# Designing a nanobody against signal peptidase I

The target is signal peptidase I from Acidobacteriota, or possibly one domain of it. Its binding site combines a helical stretch, a hydrophobic strand surface and loops rich in charged residues.

Target sequence: MEKELPDDDWFEELAYVCGFREIVRVEGDSMLPALKDGDLVLINPDAEPAVGDIVFARHPFKQSVKIIKRIAEILPDDRYILLGDNLDESTDSRSFGAIARKDILGKAEARIKPEKSDEAPSS

Starting nanobody (VHH): QVQLVESGGGLVQPGGSLRLSCAASGFTLRDNFASWVRQAPGEGFEWVSSIIDSGRTFDGDSAKGRFTTSRDDAKNTLYLQMSNLQPEDTGVYYCATIKISYNGNSPPSWGQGTQVTVSS

Computed backbone of the complex, before any changes:
Amino acid sequence: MEKELPDDDWFEELAYVCGFREIVRVEGDSMLPALKDGDLVLINPDAEPAVGDIVFARHPFKQSVKIIKRIAEILPDDRYILLGDNLDESTDSRSFGAIARKDILGKAEARIKPEKSDEAPSS
Amino acid sequence: QVQLVESGGGLVQPGGSLRLSCAASGFTLRDNFASWVRQAPGEGFEWVSSIIDSGRTFDGDSAKGRFTTSRDDAKNTLYLQMSNLQPEDTGVYYCATIKISYNGNSPPSWGQGTQVTVSS
């Protein structure tokens, strides 16, 4: 069920980038393997988030802390269960519960690796 | 104060070359996602190319094979080397930057633009 962000071919998303929404740097390993520490992520604050999306969000109890997690579930009262893809290295809704829509700051649309991949190109 | 100033535009014949510069002041350009964007008369904006802090570059369809984007960190300046210019490349070329951050909410900065005219 986990959808990977586009990698190395994200320039179609750049058709909307003339006023780039936001560029956020990933810290930590909670989203491995989808996102690595140091990756850049293109955030669309205007997208409506859905189950399976990676989102940039405000921590519900530490308002200065921002997090990047995947929406695992949307509850009937418009709250969101967020989980890291790397469950063993993630502090997420298993400890802080579901979060309100207002704390979802945007949807991740693309990943930008700091270095070109030496592996076969992704499509 | 944050400022981006483009220069190096001008009139050139088809097949010619130009080097555009974008001098940044008031902030460190390398800490930004930096882009060249152009606008032809009567048209919307078109993304040309981008560069990130690591120096990795990304080219739009119009740039591939003809334009090279680079950054000189010592001069805090973004460059666009354009070759084999065609009349379709005519327009105003802007640099635009978004600070790369852990916390988001960094609106873009734009320069005033520099005119490129390709005409025989």

Numbering is sequential along each chain and follows no antibody scheme. All structures and binding changes here are computational predictions, not measurements.

Initially, the binder's CDR3 runs along target Ile23 to Arg25, CDR2 covers target Leu40 and Ile112 to Lys116, and framework residues meet the helical region. Each variant is made from, and compared with, the best design so far, called the working design.

## Variant 1

Problem: What do p.Ser35Leu, p.Phe58Tyr, p.Ile98Leu and p.Tyr102Ser do together?

Solution: They make a much poorer predicted binder, which cannot be reliably placed on the target. Beforehand, binder Phe58 rests on target Ile112, binder Ile98 on target Ile23, and binder Tyr102 along target Arg25 to Glu27, while binder Ser35 has no stable partner. Losing the ring at 102 may matter, but the mutations cannot be separated.

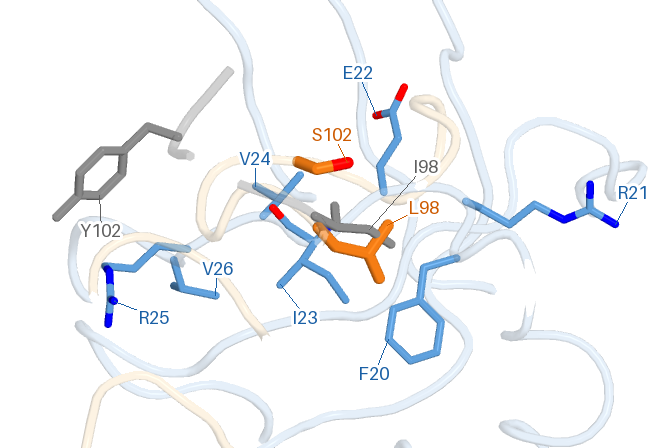
Binder p.Ile98Leu and p.Tyr102Ser are overlaid on the earlier pose near target Ile23 and Arg25, with old side chains gray, new ones orange and target residues blue. The close-ups each come from a single predicted structure, whose polar contacts are dashed; a bond that most other predictions lack is treated as absent in the text.

## Variant 2

Problem: How does p.Ser101Tyr, in CDR3, fare?

Solution: This variant is a far poorer predicted binder. Binder Ser101 hydrogen-bonds, backbone to backbone, with target Ile23 and Arg25; with tyrosine, no dependable complex emerges. The bulky ring may prevent the close approach that backbone pairing needs.

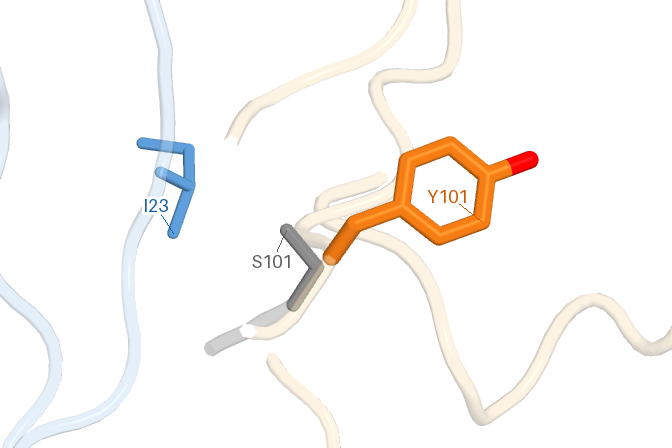
Binder p.Ser101Tyr is overlaid on the earlier pose beside target Ile23.

## Variant 3

Problem: What follows from pairing p.Ile52Phe with p.Ile98Val?

Solution: The pair gives a much poorer predicted binder with an uncertain position. Binder Ile52, in CDR2, nestles among target Leu40, Ile112 and Pro114, where phenylalanine might be too large. Valine at 98 might also fall short of target Ile23.

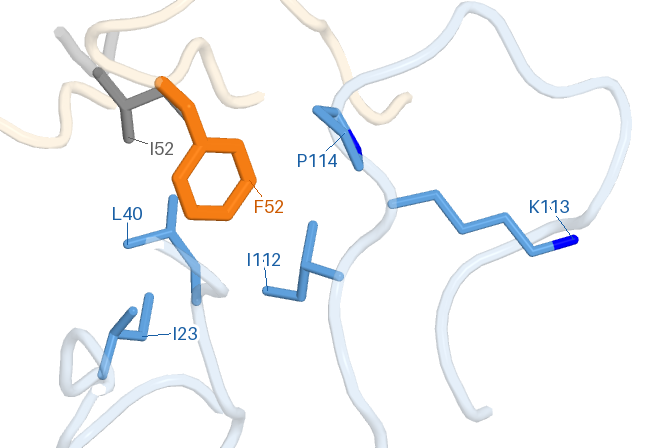
Binder p.Ile52Phe appears among target Leu40, Ile112 and Pro114.

## Variant 4

Problem: What is the effect of p.Phe33Leu with p.Pro108Ser?

Solution: The result is a better predicted binder and becomes the working design. In CDR1, Phe33 touches target Trp10, Ile23 and Ile112, whereas leucine keeps only Ile23. Binder position 108 has no lasting contact before or after. Elsewhere, binder Ser106 gains contact with target Glu22 and a hydrogen bond to the Ile23 backbone, while binder Asn103 leaves target Lys66. CDR3 may be settling differently, since the mutated residues' own contacts do not explain the gain.

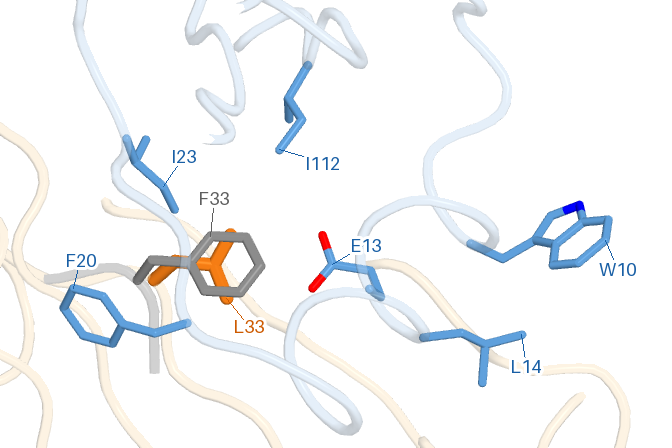
Binder p.Phe33Leu is shown with target Trp10, Ile23 and Ile112.

## Variant 5

Problem: How do p.Phe58Trp, p.Ile98Gln, p.Tyr102Gln and p.Asn105Arg change the design?

Solution: They yield a better predicted binder, and all four carry forward. Binder Trp58 keeps the contact with target Ile112 and adds a hydrogen bond to Asp8. Binder Gln98, like isoleucine, lies against target Tyr16 and Ile23, but also bonds to the backbone of Arg21 and Ile23. Binder Gln102 trades packing against target Arg25 and Glu27 for a hydrogen bond to Glu27, and position 105 still only grazes target Glu22.

Binder Leu33 and Ser35 gain hydrogen bonds to target Tyr16 and Glu13, respectively, while binder Ser106 loses its recent contacts. Adding polar partners while retaining hydrophobic contact plausibly helps, though no single mutation can be credited.

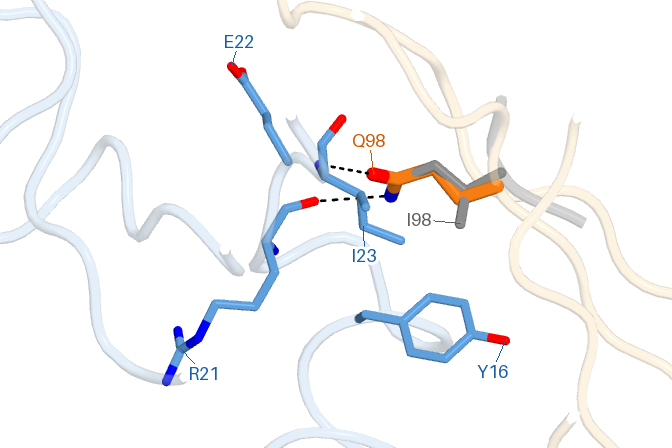
Binder p.Ile98Gln sits beside target Tyr16, Arg21 and Ile23.

## Variant 6

Problem: What happens with p.Ile100Leu and p.Ser101Arg?

Solution: A far poorer predicted binder results, with no trustworthy placement. In the working design, Ile100 lies against target Ile23, Arg25 and Leu40, and binder Ser101 pairs with the Ile23 backbone. Altered branching at 100 or added bulk at 101 could upset this close fit.

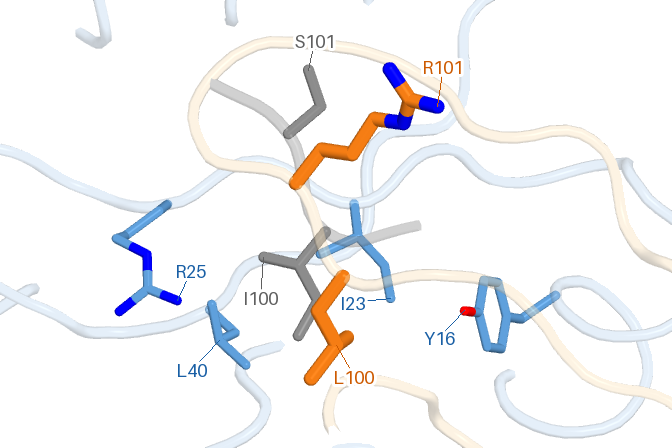
Binder p.Ile100Leu and p.Ser101Arg appear with target Ile23, Arg25 and Leu40.

## Variant 7

Problem: How does p.Thr57Gly, in CDR2, compare?

Solution: It is a much poorer predicted binder. Binder Thr57 only brushes target Lys116, and glycine makes no steady contact, so direct interactions explain little. Binder Arg105 gains contact with target Glu22, but binder Ser54 and Leu33 lose their packing against target Pro114 and Ile112, respectively. Glycine's flexibility may loosen the loop and its neighbours.

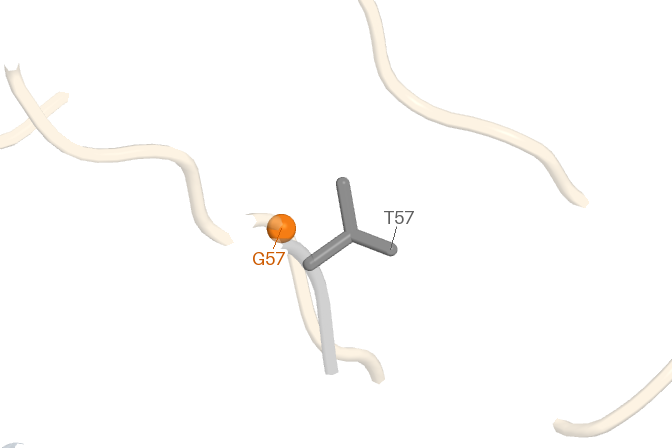
Binder p.Thr57Gly is shown with no target residue near enough to draw.

## Variant 8

Problem: What does the charge reversal p.Arg56Glu do?

Solution: It produces a far poorer predicted binder. Binder Arg56 hydrogen-bonds to the backbone of target Lys113 and leans on Lys116. Glutamate, whose side chain cannot donate that bond, finds no stable partner. Binder Ser35 also loses bonds to target Glu13 and Tyr16, and new contact between binder Trp58 and Glu13 apparently does not compensate.

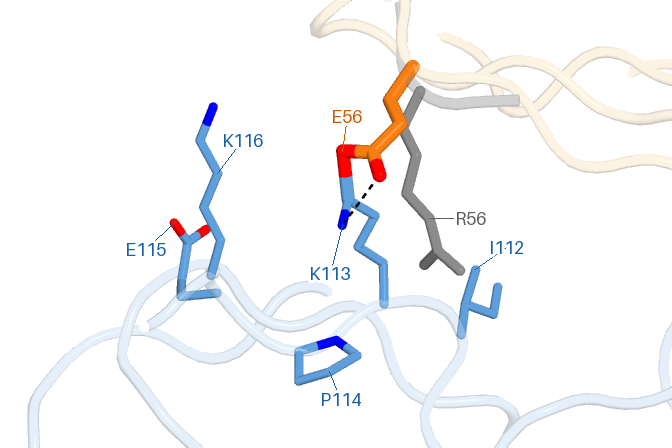
Binder p.Arg56Glu is drawn beside target Ile112 through Lys116.

## Variant 9

Problem: What comes of combining p.Ser35Asp, p.Asp53Asn, p.Gly104Phe and p.Ser108Ala?

Solution: The combination is a much poorer predicted binder, and its placement is unresolved. Binder Ser35 hydrogen-bonds to target Glu13, which could repel aspartate. Neutral asparagine cannot keep binder Asp53's salt bridge to target Arg25. Phenylalanine adds bulk where binder Gly104 skims target Glu22, Val24 and Phe56, and alanine removes the binder Ser108 hydroxyl that bonds to target Tyr16's backbone. Any of these could contribute.

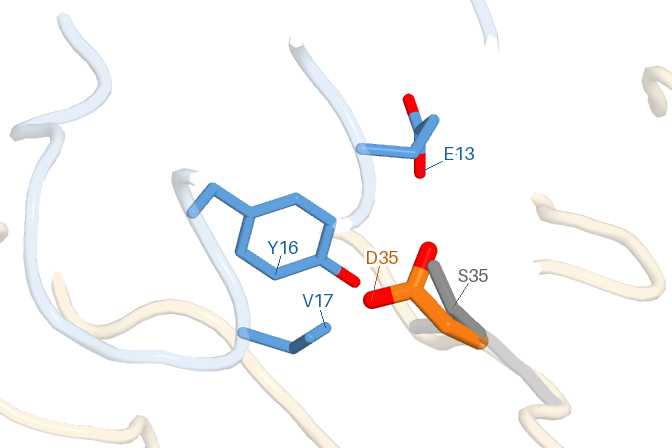
Binder p.Ser35Asp is overlaid on the earlier pose near target Glu13, Tyr16 and Val17.

## Variant 10

Problem: What if p.Leu33Phe, p.Gln98Ile, p.Arg105Asn and p.Ser108Pro restore their starting residues?

Solution: The design becomes a far poorer predicted binder. Binder Ile98 still touches target Tyr16 and Ile23 but cannot make glutamine's hydrogen bonds to the target backbone. Binder Phe33 adds contact with target Glu13 but loses the bond to Tyr16, as does binder Pro108. Position 105 stays peripheral, and binder Trp58 loses its bond to target Asp8. The lost hydrogen bonds may collectively explain the result.

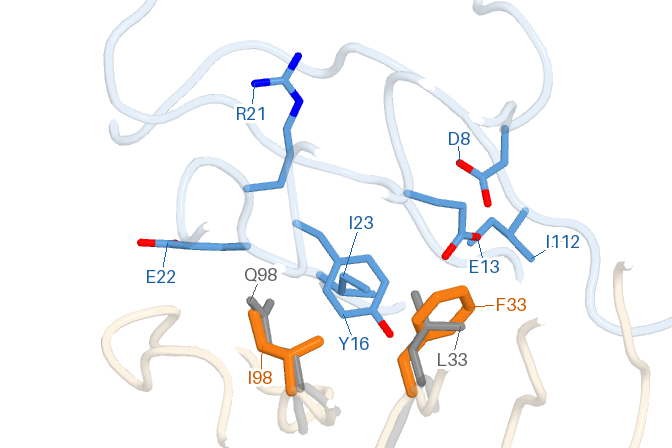
Binder p.Leu33Phe and p.Gln98Ile appear with target Glu13, Tyr16, Arg21 and Ile23.

## Variant 11

Problem: How do p.Ser35Lys and p.Ser101Gln fare together?

Solution: They give a much poorer predicted binder that lacks a reliable docked position. Lysine could in principle pair with target Glu13, but binder Ser35 already fits closely against Glu13 and Tyr16. Glutamine enlarges the residue that pairs with target Ile23's backbone. Crowding at either site is plausible.

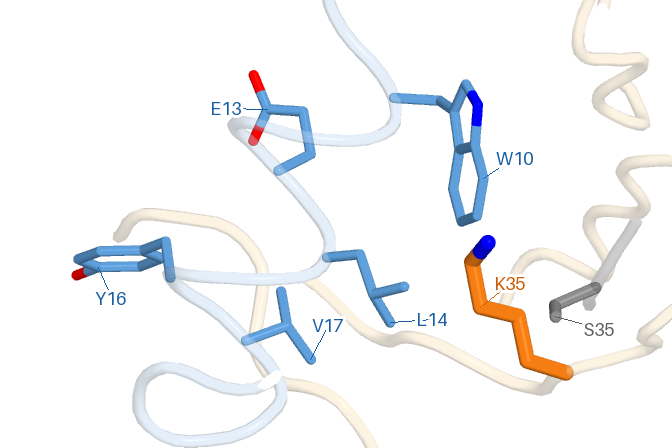
Binder p.Ser35Lys is shown near target Glu13, Tyr16 and Val17.

## Variant 12

Problem: What does p.Ser108Pro do alone?

Solution: This variant is a better predicted binder and becomes the working design. Proline gives up serine's hydrogen bond to the target Tyr16 backbone but touches Gly19 as well as Val17, a surface that may suit its nonpolar ring. Binder Gln102 gains a bond to target Arg25's backbone, while binder Gln98 loses its bond to target Ile23. Variant 10's decline therefore probably involves its other mutations.

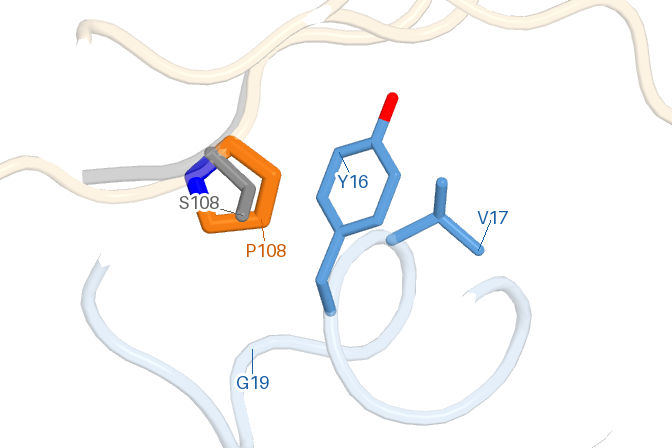
Binder p.Ser108Pro sits beside target Tyr16, Val17 and Gly19.

## Variant 13

Problem: What results from p.Ile52Lys, p.Thr97Tyr, p.Gln98Glu and p.Gln102Tyr?

Solution: The outcome is a far poorer predicted binder whose contacts cannot be reliably assigned. Lysine brings charge to the hydrophobic patch around target Leu40, and glutamate lacks the amide that links binder Gln98 to target Arg21's backbone. The tyrosines add bulk near target Tyr16 and Arg25, although earlier designs accommodate binder Tyr102. The new charges are plausible but unproven causes.

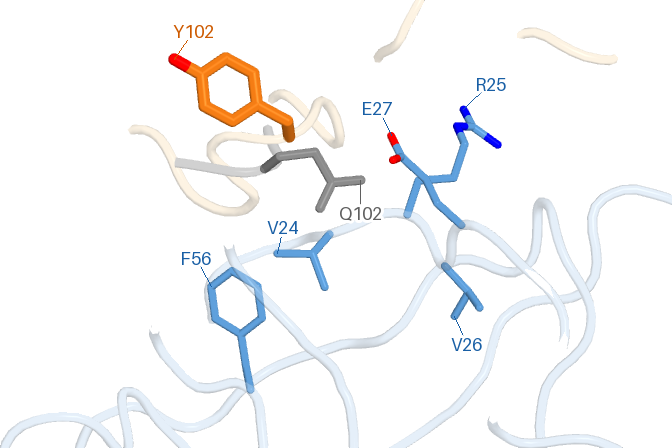
Binder p.Gln102Tyr is overlaid on the earlier pose near target Arg25, Val26 and Glu27.

## Variant 14

Problem: What is the effect of p.Ala34Phe with p.Ile52Tyr?

Solution: Together they make a poorer predicted binder. Binder position 34 hardly reaches target Tyr16 with either residue. Binder Tyr52 keeps target Ile112 and bonds to Asp8 and Glu13, but gives up Leu40 and Pro114. Meanwhile, binder Ser35 and Trp47 lose their bonds to Glu13, so the new hydrogen bonds seem to come at the expense of existing contacts.

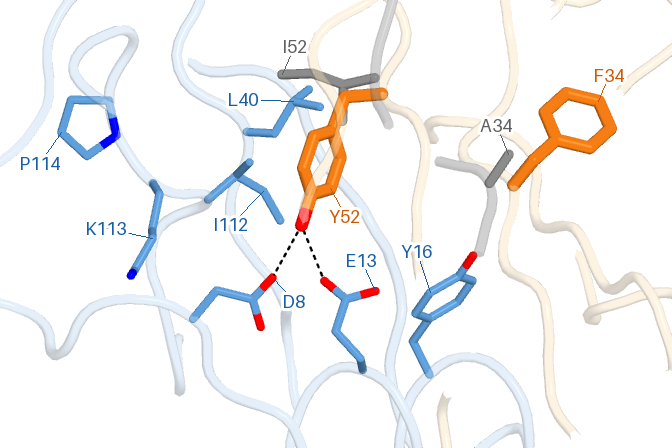
Binder p.Ile52Tyr and p.Ala34Phe appear with target Asp8, Glu13, Tyr16 and Ile112.

## Variant 15

Problem: How does the design respond to p.Ser35Asp and p.Ala96Ser?

Solution: It becomes a much poorer predicted binder. Binder Asp35 loses serine's hydrogen bonds to target Glu13 and Tyr16 and puts a negative charge beside Glu13. Binder Ser96 still touches target Val17, but its backbone no longer bonds to Tyr16. Binder Trp47 also loses its bond to Glu13. Repulsion is a likely contributor, consistent with variant 9, though aspartate is never tested alone.

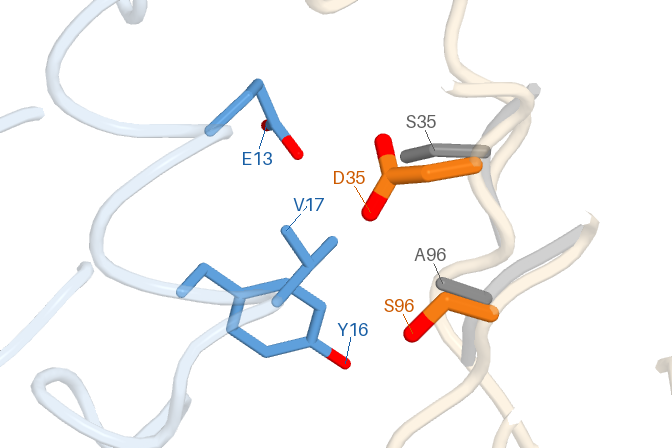
Binder p.Ser35Asp and p.Ala96Ser are drawn with target Glu13, Tyr16 and Val17.

## Variant 16

Problem: What does p.Ile100Arg do in CDR3?

Solution: Arginine gives a far poorer predicted binder, with no convincing bound arrangement. Binder Ile100 covers target Ile23 and Leu40. A long, positive side chain probably suits neither these hydrophobic residues nor nearby target Arg25.

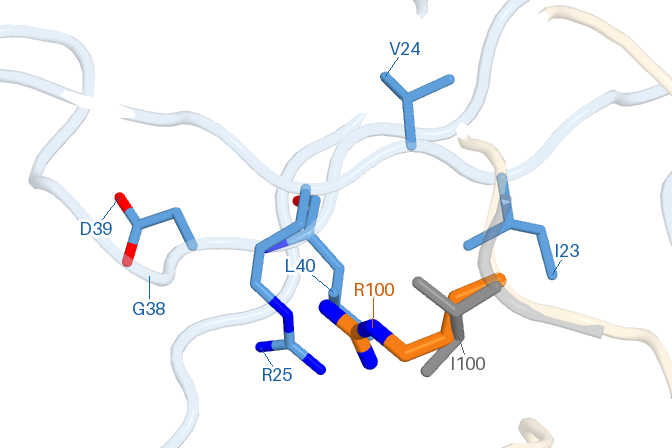
Binder p.Ile100Arg is overlaid on the earlier pose near target Ile23, Arg25 and Leu40.

## What this target wants

The best design overall is variant 12, a far better predicted binder than the start, with a confidently modelled interface. It carries p.Phe33Leu, p.Phe58Trp, p.Ile98Gln, p.Tyr102Gln and p.Asn105Arg, with position 108 back to proline.

Final sequence: QVQLVESGGGLVQPGGSLRLSCAASGFTLRDNLASWVRQAPGEGFEWVSSIIDSGRTWDGDSAKGRFTTSRDDAKNTLYLQMSNLQPEDTGVYYCATQKISQNGRSPPSWGQGTQVTVSS

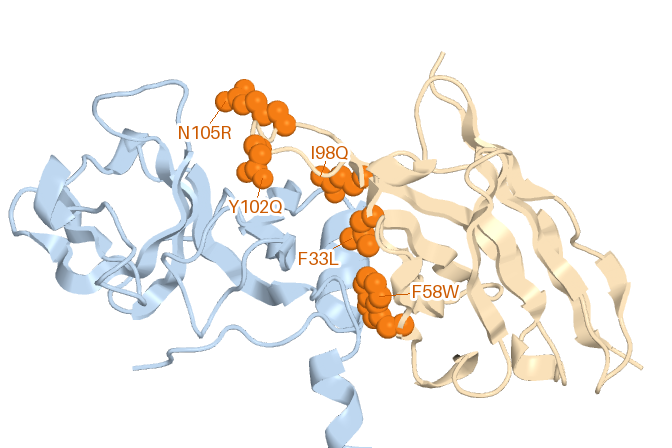
The final complex shows the target in pale blue and the binder in pale orange, with side chains that differ from the start as orange spheres.

The predictions favor moderately sized aliphatic side chains over target Ile23, Leu40 and Ile112, supplied by binder Leu33, Ile52 and Ile100. Around them, they favor residues that both pack and hydrogen-bond, such as binder Trp58 and Gln98, although these are only introduced as part of a group.

At the target helix, the favored arrangement has small, neutral binder Ser35 bonding to target Glu13 and Tyr16, with binder Trp47 and Ser50 also engaging Glu13. Binder Val37, Pro108 and Trp110 cover target Val17. Along the strand, small binder Ser101 pairs with the target backbone, and acidic binder Asp53 meets target Arg25. In CDR2, Arg56 donates a hydrogen bond to the backbone of target Lys113, and binder Thr57 may steady the loop.

The predictions most directly disfavor tyrosine at binder position 101, arginine at 100, glutamate at 56 and glycine at 57. Less certainly, because the evidence comes from combined mutations, they also disfavor charge or extra bulk at 35 and 52.